# Side-chain replacements in a nanobody against UPF0225 protein F6R98_18180

The target was the bacterial UPF0225 protein F6R98_18180.

Target sequence: MSSSPCPCGSGKKFSDCCGRYLDGGEYADDAERLMRSRYSAYTLRREDYLLATWYVSTRPAALHLEETDIHTRWLGLNVKRYYCNPLQPDRAEVEFVARYKNGGGRAHRLHEISHFVREQDRWFYVDGETDND

Starting nanobody, numbered sequentially along the chain: EVQLVESGGGLVQPGGSLRLSCAASGFNIGVSYMSWVRQAPGKGLEWVSYIFYFWGEINYADSVKGRFTISRDNSKNTLYLQMNSLRAEDTASYYCARSLRRGGPFDVWGQGTLVTVSS

Predicted starting complex, target first:
Amino acid sequence: MSSSPCPCGSGKKFSDCCGRYLDGGEYADDAERLMRSRYSAYTLRREDYLLATWYVSTRPAALHLEETDIHTRWLGLNVKRYYCNPLQPDRAEVEFVARYKNGGGRAHRLHEISHFVREQDRWFYVDGETDND
Amino acid sequence: EVQLVESGGGLVQPGGSLRLSCAASGFNIGVSYMSWVRQAPGKGLEWVSYIFYFWGEINYADSVKGRFTISRDNSKNTLYLQMNSLRAEDTASYYCARSLRRGGPFDVWGQGTLVTVSS
């Protein structure tokens, strides 16, 4: 795990990237790092981390990861844009594409713009918009 | 073309069960926010449940928690609502709907399927 490439596609070792947040107790210091860490958490089935970094008003009671992903092969993450309005420094957006397969079928893509808020110096995922037509 | 078609509604006694289906075409329901929304006769729309399958998100309105279960079949691109312990107040037209965000706005709607709960 520690010497493996980070699932988020940063090019860094997991322990020097998303592992700092998932296992090392550090908080992500911007929304892009949080989004990358949440992607890594999905690939590693870290429900605890996903719920802990989810904004309270939009947080589900639990996730149903086991229903979706026993055969999912994660093909990568490509971060397209990071946006933070300087007049609203506690809000940010990250646009990305995640690719995956279920079994031997075709690759699929999820294109999302995710919204984040910062409260008490911590970033949280709020919700997202998808374009998958 | 993007379409949603509901089925499975009908007449059922209080305490009974029904399973609604929503067949989707033209998009992948597994990476969309999919909701069930209902409208009782003469009333406004009431959101019931949503699922975003890819991220494992599922949520329910308080009025249906523990009685209704949203699910889907990826191979059939079909959304389901299992409704148990039905009550008279569950009588409504049930719609499946797609949104790009949780909770709406909804950009694709089905035609609806009527559920009547009465003795």
């Amino acid at each position: 795990m520690s010497s493996s490439p980070c699932p988020c596609g940063s090019g860094k070792k997991f322990s020097d990237c998303c592992g700092r947040y998932l296992d090392g107790g550090e908080y992500a210091d911007d929304a892009e790092r949080l989004m990358r860490s949440r992607y890594s958490a999905y690939t590693l089935r870290r429900e605890d981390y996903l719920l802990a970094t989810w904004y309270v008003s939009t947080r589900p009671a639990a996730l149903h990861l086991e229903e979706t992903d026993i055969h999912t092969r994660w093909l990568g993450l490509n971060v397209k844009r990071y946006y933070c309005n300087p007049l609203q420094p506690d809000r940010a957006e990250v646009e990305f594409v995640a690719r995956y397969k279920n079994g031997g079928g075709r690759a699929h893509r999820l294109h999302e713009i995710s919204h984040f808020v910062r409260e008490q110096d911590r970033w949280f995922y709020v919700d997202g918009e998808t374009d998958n037509d | 073309e993007v379409q949603l078609v509901e089925s499975g509604g009908g007449l059922v006694q209080p305490g009974g069960s029904l399973r609604l289906s929503c067949a989707a075409s033209g998009f992948n329901i597994g990476v969309s926010y999919m909701s069930w929304v209902r409208q009782a006769p003469g009333k406004g729309l009431e959101w019931v449940s949503y699922i975003f399958y890819f991220w494992g998100e599922i949520n329910y309105a308080d009025s249906v928690k523990g009685r209704f279960t949203i699910s889907r079949d990826n191979s059939k691109n079909t959304l389901y609502l299992q409704m148990n312990s039905l009550r008279a107040e569950d009588t409504a037209s049930y719609y499946c709907a797609r949104s790009l965000r949780r909770g709406g706005p909804f950009d694709v709607w089905g035609q609806g399927t009527l559920v009547t709960v009465s003795s």

All structures and effects on binding were computed rather than measured.

## V31T, Y33L and R102N

The first design combined V31T and Y33L in CDR1 with R102N in CDR3, and its predicted binding was weaker. Neither it nor the starting nanobody could be placed reliably on the target, so no contact explained the difference. The starting sequence remained the reference, the best design so far and the basis for the next.

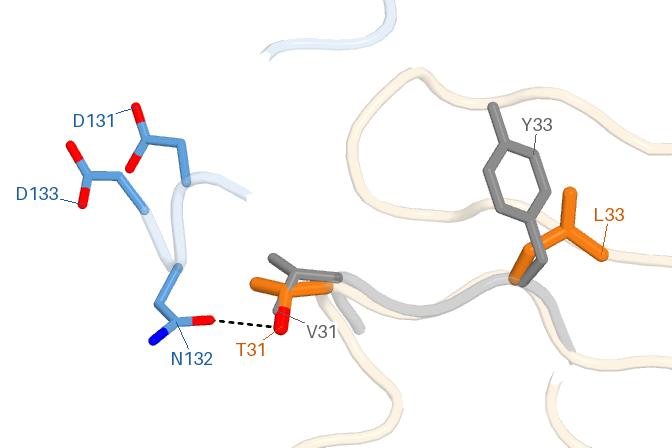
V31T and Y33L near target Asp131, Asn132 and Asp133, with the old binder laid onto the new pose (old side chains gray, new ones orange, target residues blue). Each close-up shows one of several predicted models, with close polar atoms joined by dashes; the discussion ignores those that don't recur across predictions.

## N28D

Replacing CDR1 Asn28 with aspartate improved predicted binding. The nanobody now adopted a well-defined pose, in which Asp28 lay against target His108 and formed a hydrogen bond with it. Aspartate is about the size of asparagine, but its charged carboxylate may have made a better partner for the histidine ring. N28D was carried forward.

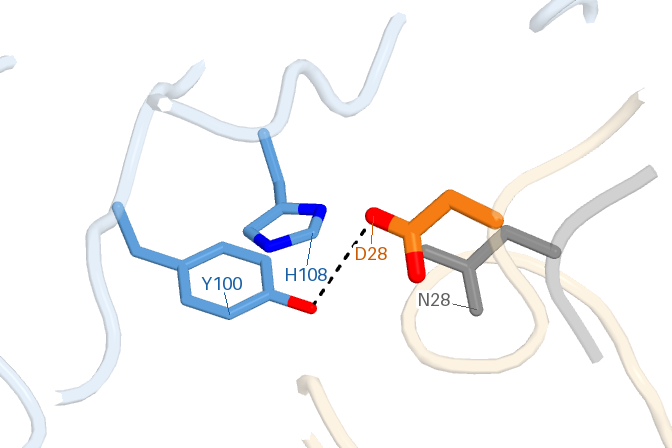
N28D beside target Tyr100 and His108.

## R98S

With R98S, at the base of CDR3, predicted binding was reduced. In the reference, binder Arg98 formed a salt bridge with target Asp133. A short, neutral serine could not supply that charge pairing, and the modelled complex became uncertain. Arginine was retained.

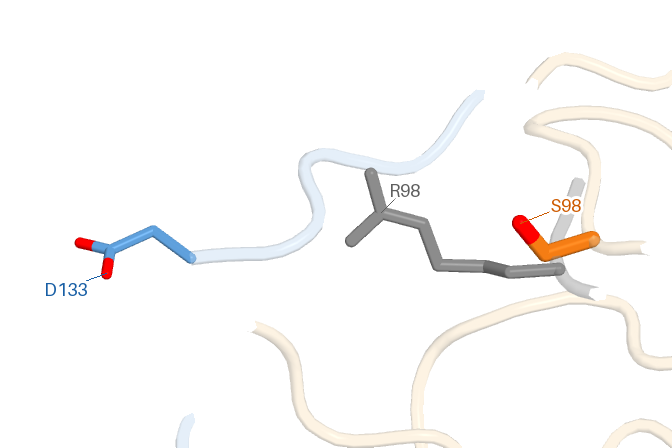
R98S with target Asp133.

## F27Y, R98F and R102N

Together, F27Y, R98F and R102N made predicted binding much weaker. In the reference, CDR1 Phe27 grazed target Asp133, binder Arg98 paired with the same aspartate, and CDR3 Arg102 brushed target Trp54, Tyr125, Val126 and Asp127. The new design had no dependable placement and was discarded. Removing two positive charges near acidic residues may have hurt, but the individual effects could not be separated.

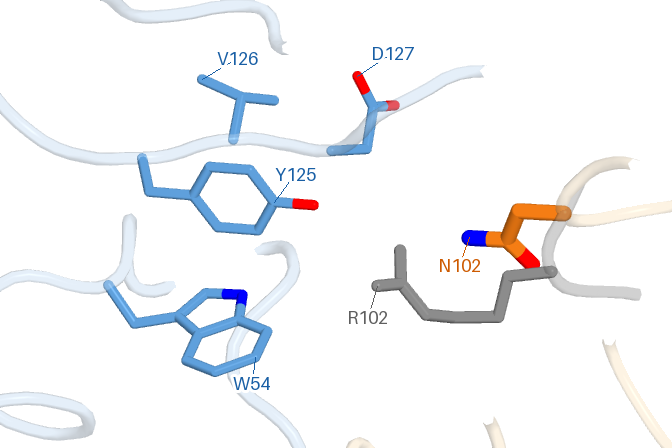
R102N near target Trp54, Tyr125, Val126 and Asp127.

## L100V

The CDR3 replacement L100V left predicted binding essentially unchanged. Both residues made a main-chain hydrogen bond to the backbone of target Thr130, an interaction that needs no particular side chain. Valine also rested against that threonine, without evident benefit, and the reference kept leucine.

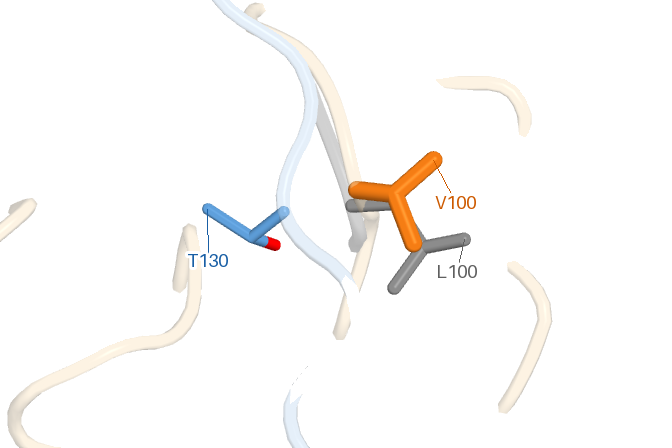
L100V beside target Thr130.

## R98W

Predicted binding fell sharply when tryptophan replaced binder Arg98. The salt bridge to target Asp133 was no longer possible, and no reliable pose emerged. Since both a small and a bulky neutral residue had done worse, the position seemed to depend on the charge or shape of arginine. The replacement was dropped.

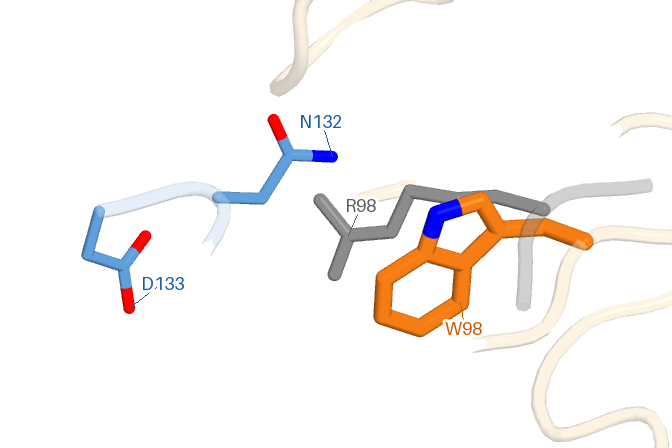
R98W near target Asn132 and Asp133.

## I29F, G30W and S32Y

Three aromatic replacements in CDR1, I29F, G30W and S32Y, gave stronger predicted binding. Binder Gly30 had only skimmed target Tyr100, whereas Trp30 lay against Tyr100, Asn102 and His108. Binder Tyr32 formed a hydrogen bond to target Asp133, where serine had made no lasting contact. Position 29 had no steady partner before or after.

Nearby, binder Asp28 gained a salt bridge to target Arg106, and binder Phe54 reached target Arg99. Binder Val31 lost contact with target Arg109, and binder Tyr53 gave up its packing on target Tyr100 and its hydrogen bond to Asn102. The broad indole plausibly covered a surface that glycine left open, although no replacement was tested alone. All three entered the reference.

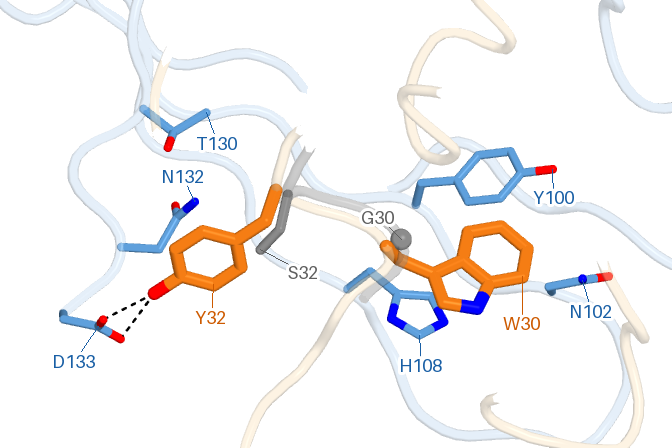
G30W and S32Y among target Tyr100, Asn102, His108, Thr130, Asn132 and Asp133.

## R98H

Histidine in place of binder Arg98 greatly reduced predicted binding. The pose became uncertain, even though arginine made only marginal contact with target Asp133 in this reference. The earlier salt bridge was therefore an incomplete explanation for the sensitivity of this position. Arg98, which was kept, may also have supported the conformation of CDR3.

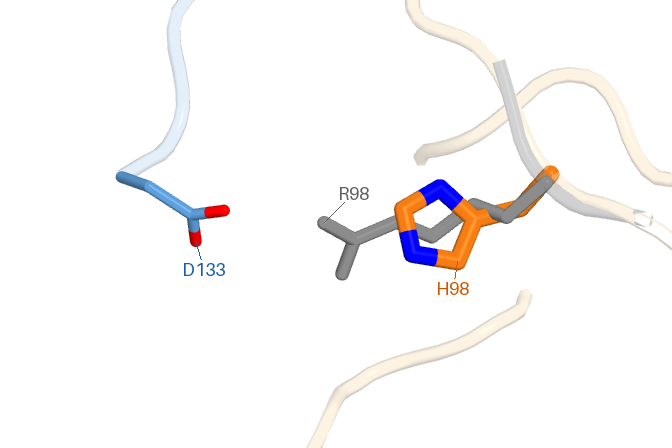
R98H near target Asp133, with the variant laid onto the earlier design's pose.

## L100K

The design carrying L100K showed improved predicted binding. Binder Lys100 preserved the backbone hydrogen bond to target Thr130 and added a salt bridge to Asp133. Elsewhere, binder Arg102 met target Thr58 but lost its hydrogen bond to Tyr125, and binder Asp28 lost its salt bridge to target Arg106. A flexible, positive side chain probably suited this acidic stretch of the target better than leucine or valine. This design became the reference.

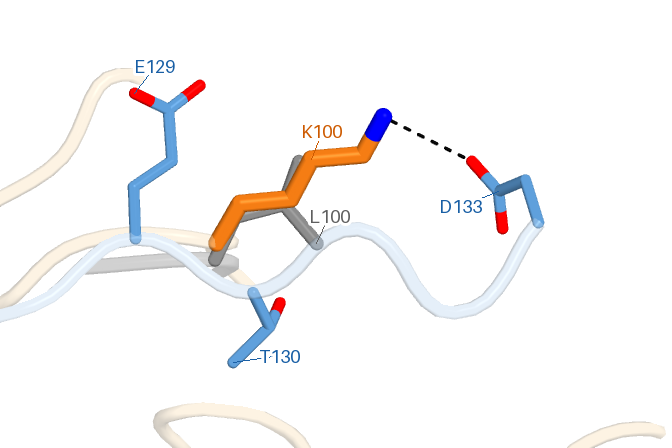
L100K with target Glu129, Thr130 and Asp133.

## Y32G, F52L and R101T

Predicted binding was far weaker after Y32G, F52L and R101T, one replacement in each CDR. In the reference, binder Tyr32 contacted target Asn132 and Asp133, binder Phe52 rested on target Leu110 and Thr130, and binder Arg101 formed salt bridges with target Asp127 and Glu129. With two rings and a charge removed, the nanobody could not be positioned with confidence. Any of these losses could have contributed, and none of the replacements was kept.

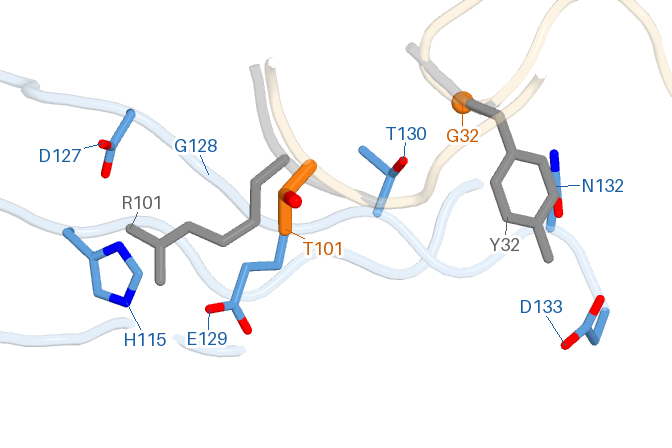
R101T and Y32G with target residues including Asp127, Glu129, Asn132 and Asp133.

## W55Y

In CDR2, W55Y weakened predicted binding. Binder Trp55 had nestled against target Tyr42, Trp74, Phe96 and Leu110 while hydrogen bonding to Glu112. Tyrosine kept a bond to Glu112 but no longer reached Trp74 or Phe96, and neighbouring binder Phe54 lost contact with target Arg99 and His108. The larger indole appeared to fill this aromatic site better, and it stayed in the reference.

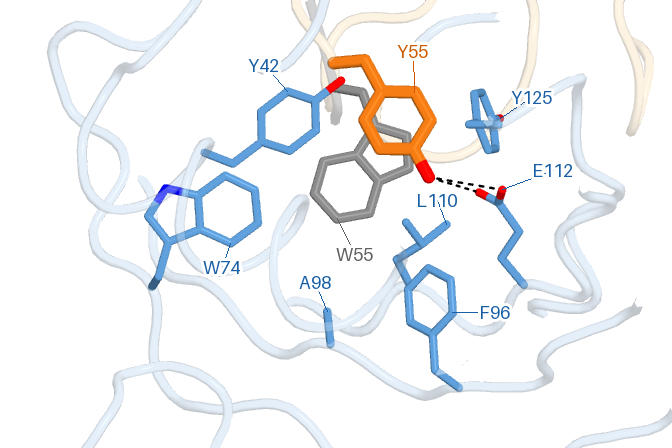
W55Y among target residues including Tyr42, Trp74, Phe96, Leu110 and Glu112.

## Y53M

Exchanging CDR2 Tyr53 for methionine strengthened predicted binding. Its own contacts did not explain this, since tyrosine had only brushed target Asp69 and Tyr100 and methionine had no persistent partner. Elsewhere, binder Trp55 gained contact with target Tyr39, and binder Arg102 recovered its hydrogen bond to target Tyr125 while leaving Thr58. Binder Glu57 parted from target Trp54, and binder Lys100 lost its salt bridge. Removing a little-used ring may have let the loops settle differently. Y53M was carried forward.

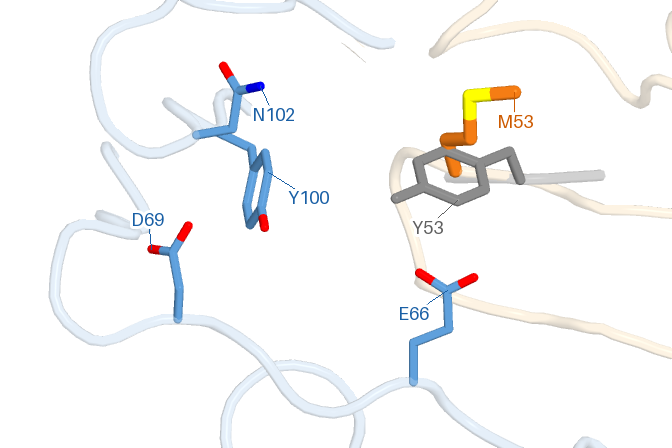
Y53M near target Glu66, Asp69, Tyr100 and Asn102.

## D28F, F54L and K100R

Combining D28F, F54L and K100R led to much weaker predicted binding. Binder Phe28 lay against target Tyr100 and His108 but lacked aspartate's hydrogen bond. In CDR2, Phe54 had touched target Trp74, Ala98, Arg99, Tyr100, His108 and Leu110; leucine kept only Trp74 and Tyr100, adding a backbone hydrogen bond to target Thr68. Binder Arg100 preserved the main-chain bond to target Thr130.

The pose shifted, separating binder Trp30 from target Tyr100 and His108, and binder Phe52 from target Leu110. The loss could not be assigned to one replacement, and all were set aside.

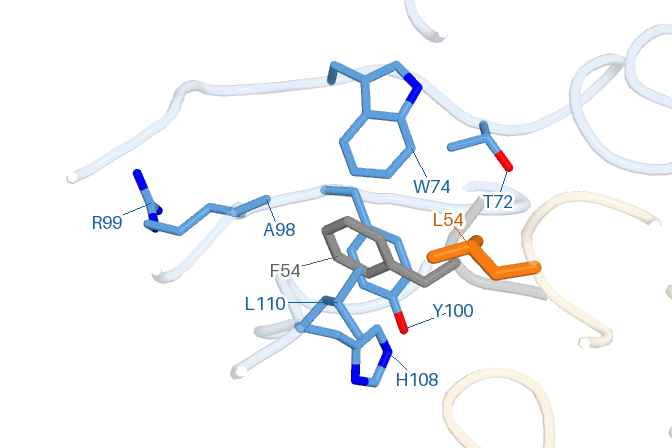
F54L among target Thr72, Trp74, Ala98, Arg99, Tyr100, His108 and Leu110.

## D28E

Lengthening binder Asp28 to glutamate reduced predicted binding. Glu28 formed a salt bridge with target Arg106 instead of engaging His108, and binder Trp30 lost contact with target Asn102. Because the charge was the same, the result suggested that the shorter reach to His108 mattered. Aspartate was retained.

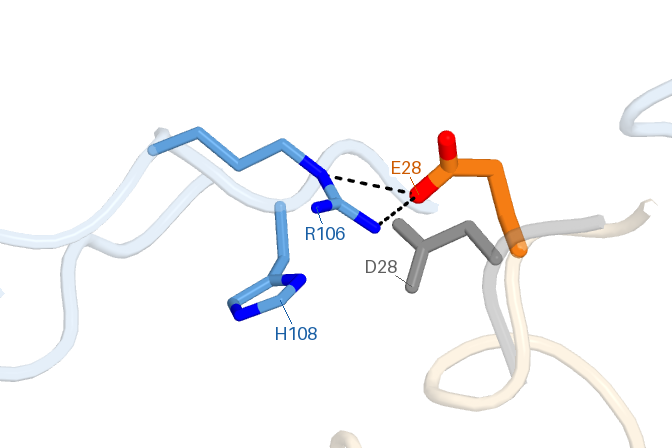
D28E with target Arg106 and His108.

## F54L

On its own, F54L gave weaker predicted binding. Leucine touched target Trp74, Tyr100 and Leu110 but gave up Ala98, Arg99 and His108. The nanobody again shifted, and its Asp28 and Trp30 no longer lay against target His108. New contacts, including a restored salt bridge from binder Lys100 to target Asp133, did not compensate. The flat phenyl ring, which was kept, probably helped to set the pose.

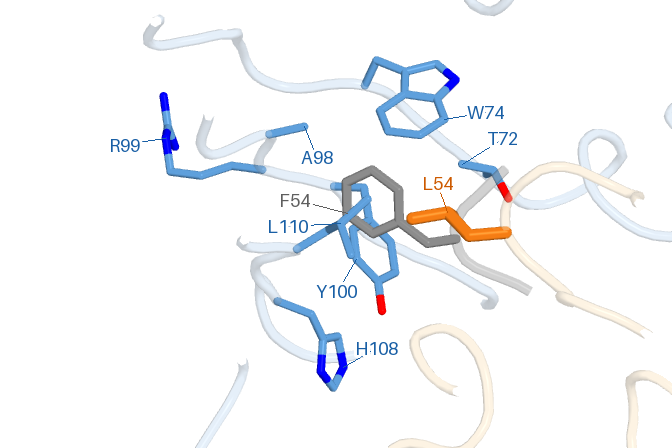
F54L with target residues including Trp74, Ala98, Arg99, Tyr100, His108 and Leu110.

## F54Y

Predicted binding was reduced with tyrosine in place of binder Phe54. Tyr54 kept all of the ring's partners and added hydrogen bonds to the backbone of target Ala98 and Arg99, while binder Lys100 regained its salt bridge. The contacts thus did not account for the outcome. Burying the hydroxyl may have cost more in lost hydration than its bonds returned. The reference kept phenylalanine.

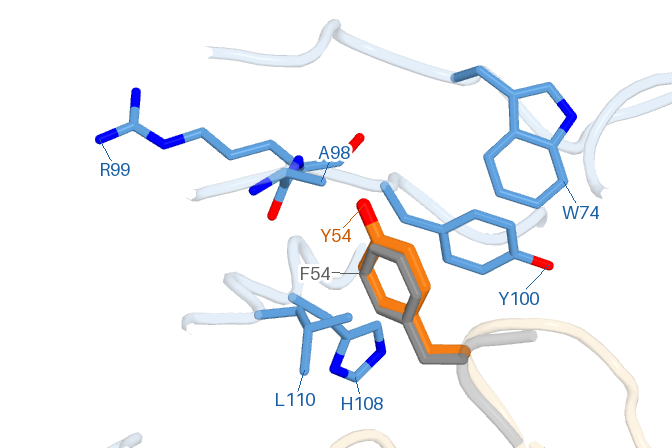
F54Y among target Trp74, Ala98, Arg99, Tyr100, His108 and Leu110.

## D28T

Threonine at binder position 28 weakened predicted binding. Unlike aspartate, which bonded to target His108, it made no lasting contact, and binder Trp30 lost touch with target Asn102. Gains between binder Val31 and target Thr130, and between binder Phe54 and target Arg109, did not offset this. Alongside the results for asparagine and glutamate, this pointed to a preference for a short acidic side chain, and Asp28 stayed.

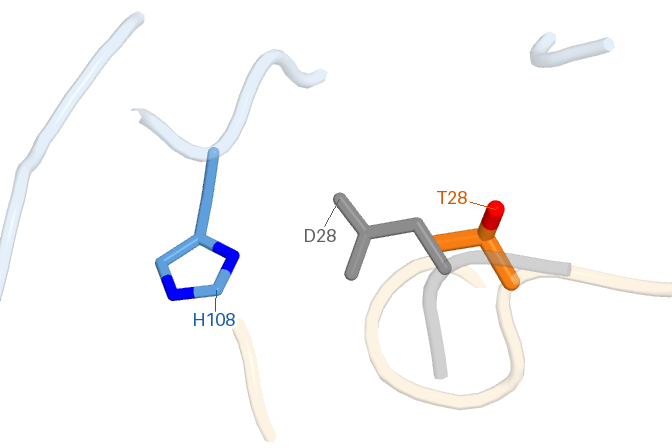
D28T near target His108.

## The resulting design and the target's preferences

The best design carried N28D, I29F, G30W, S32Y, Y53M and L100K. Its predicted binding was far stronger than that of the starting nanobody, and its interface was modelled with confidence.

Final sequence: EVQLVESGGGLVQPGGSLRLSCAASGFDFWVYYMSWVRQAPGKGLEWVSYIFMFWGEINYADSVKGRFTISRDNSKNTLYLQMNSLRAEDTASYYCARSKRRGGPFDVWGQGTLVTVSS

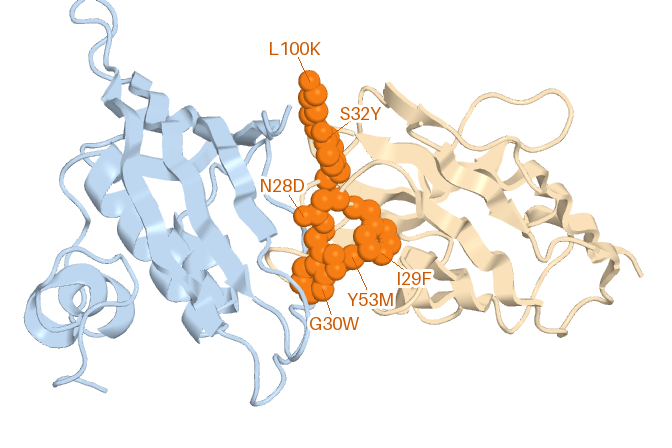
The whole final complex, with the target pale blue, the binder pale orange and side chains that differ from the start as orange spheres.

The predictions favored an aromatic core in CDR2. Binder position 54 preferred phenylalanine against target Trp74, Tyr100 and Leu110, while position 55 preferred tryptophan, which spanned target Tyr39, Tyr42, Trp74 and Phe96 and bonded to Glu112. Binder Phe52 extended this surface, and Gly56 and Ile58 made backbone bonds to target Glu66 and Leu63, respectively. Methionine did better than tyrosine at binder position 53, apparently indirectly.

Around this core, the predictions favored aspartate at binder position 28, facing target His108, and the aromatic CDR1 set that included Trp30. In CDR3 they favored positive side chains: Arg98, Lys100 (although its salt bridge did not persist) and, on less direct evidence, Arg101 opposite target Asp127 and Glu129 and Arg102 beside target Trp54 and Tyr125. They argued against replacing binder Arg98, shrinking the side chains at 54 or 55, adding a hydroxyl at 54, or altering the length or charge of Asp28, even when a new hydrogen bond or salt bridge appeared in exchange.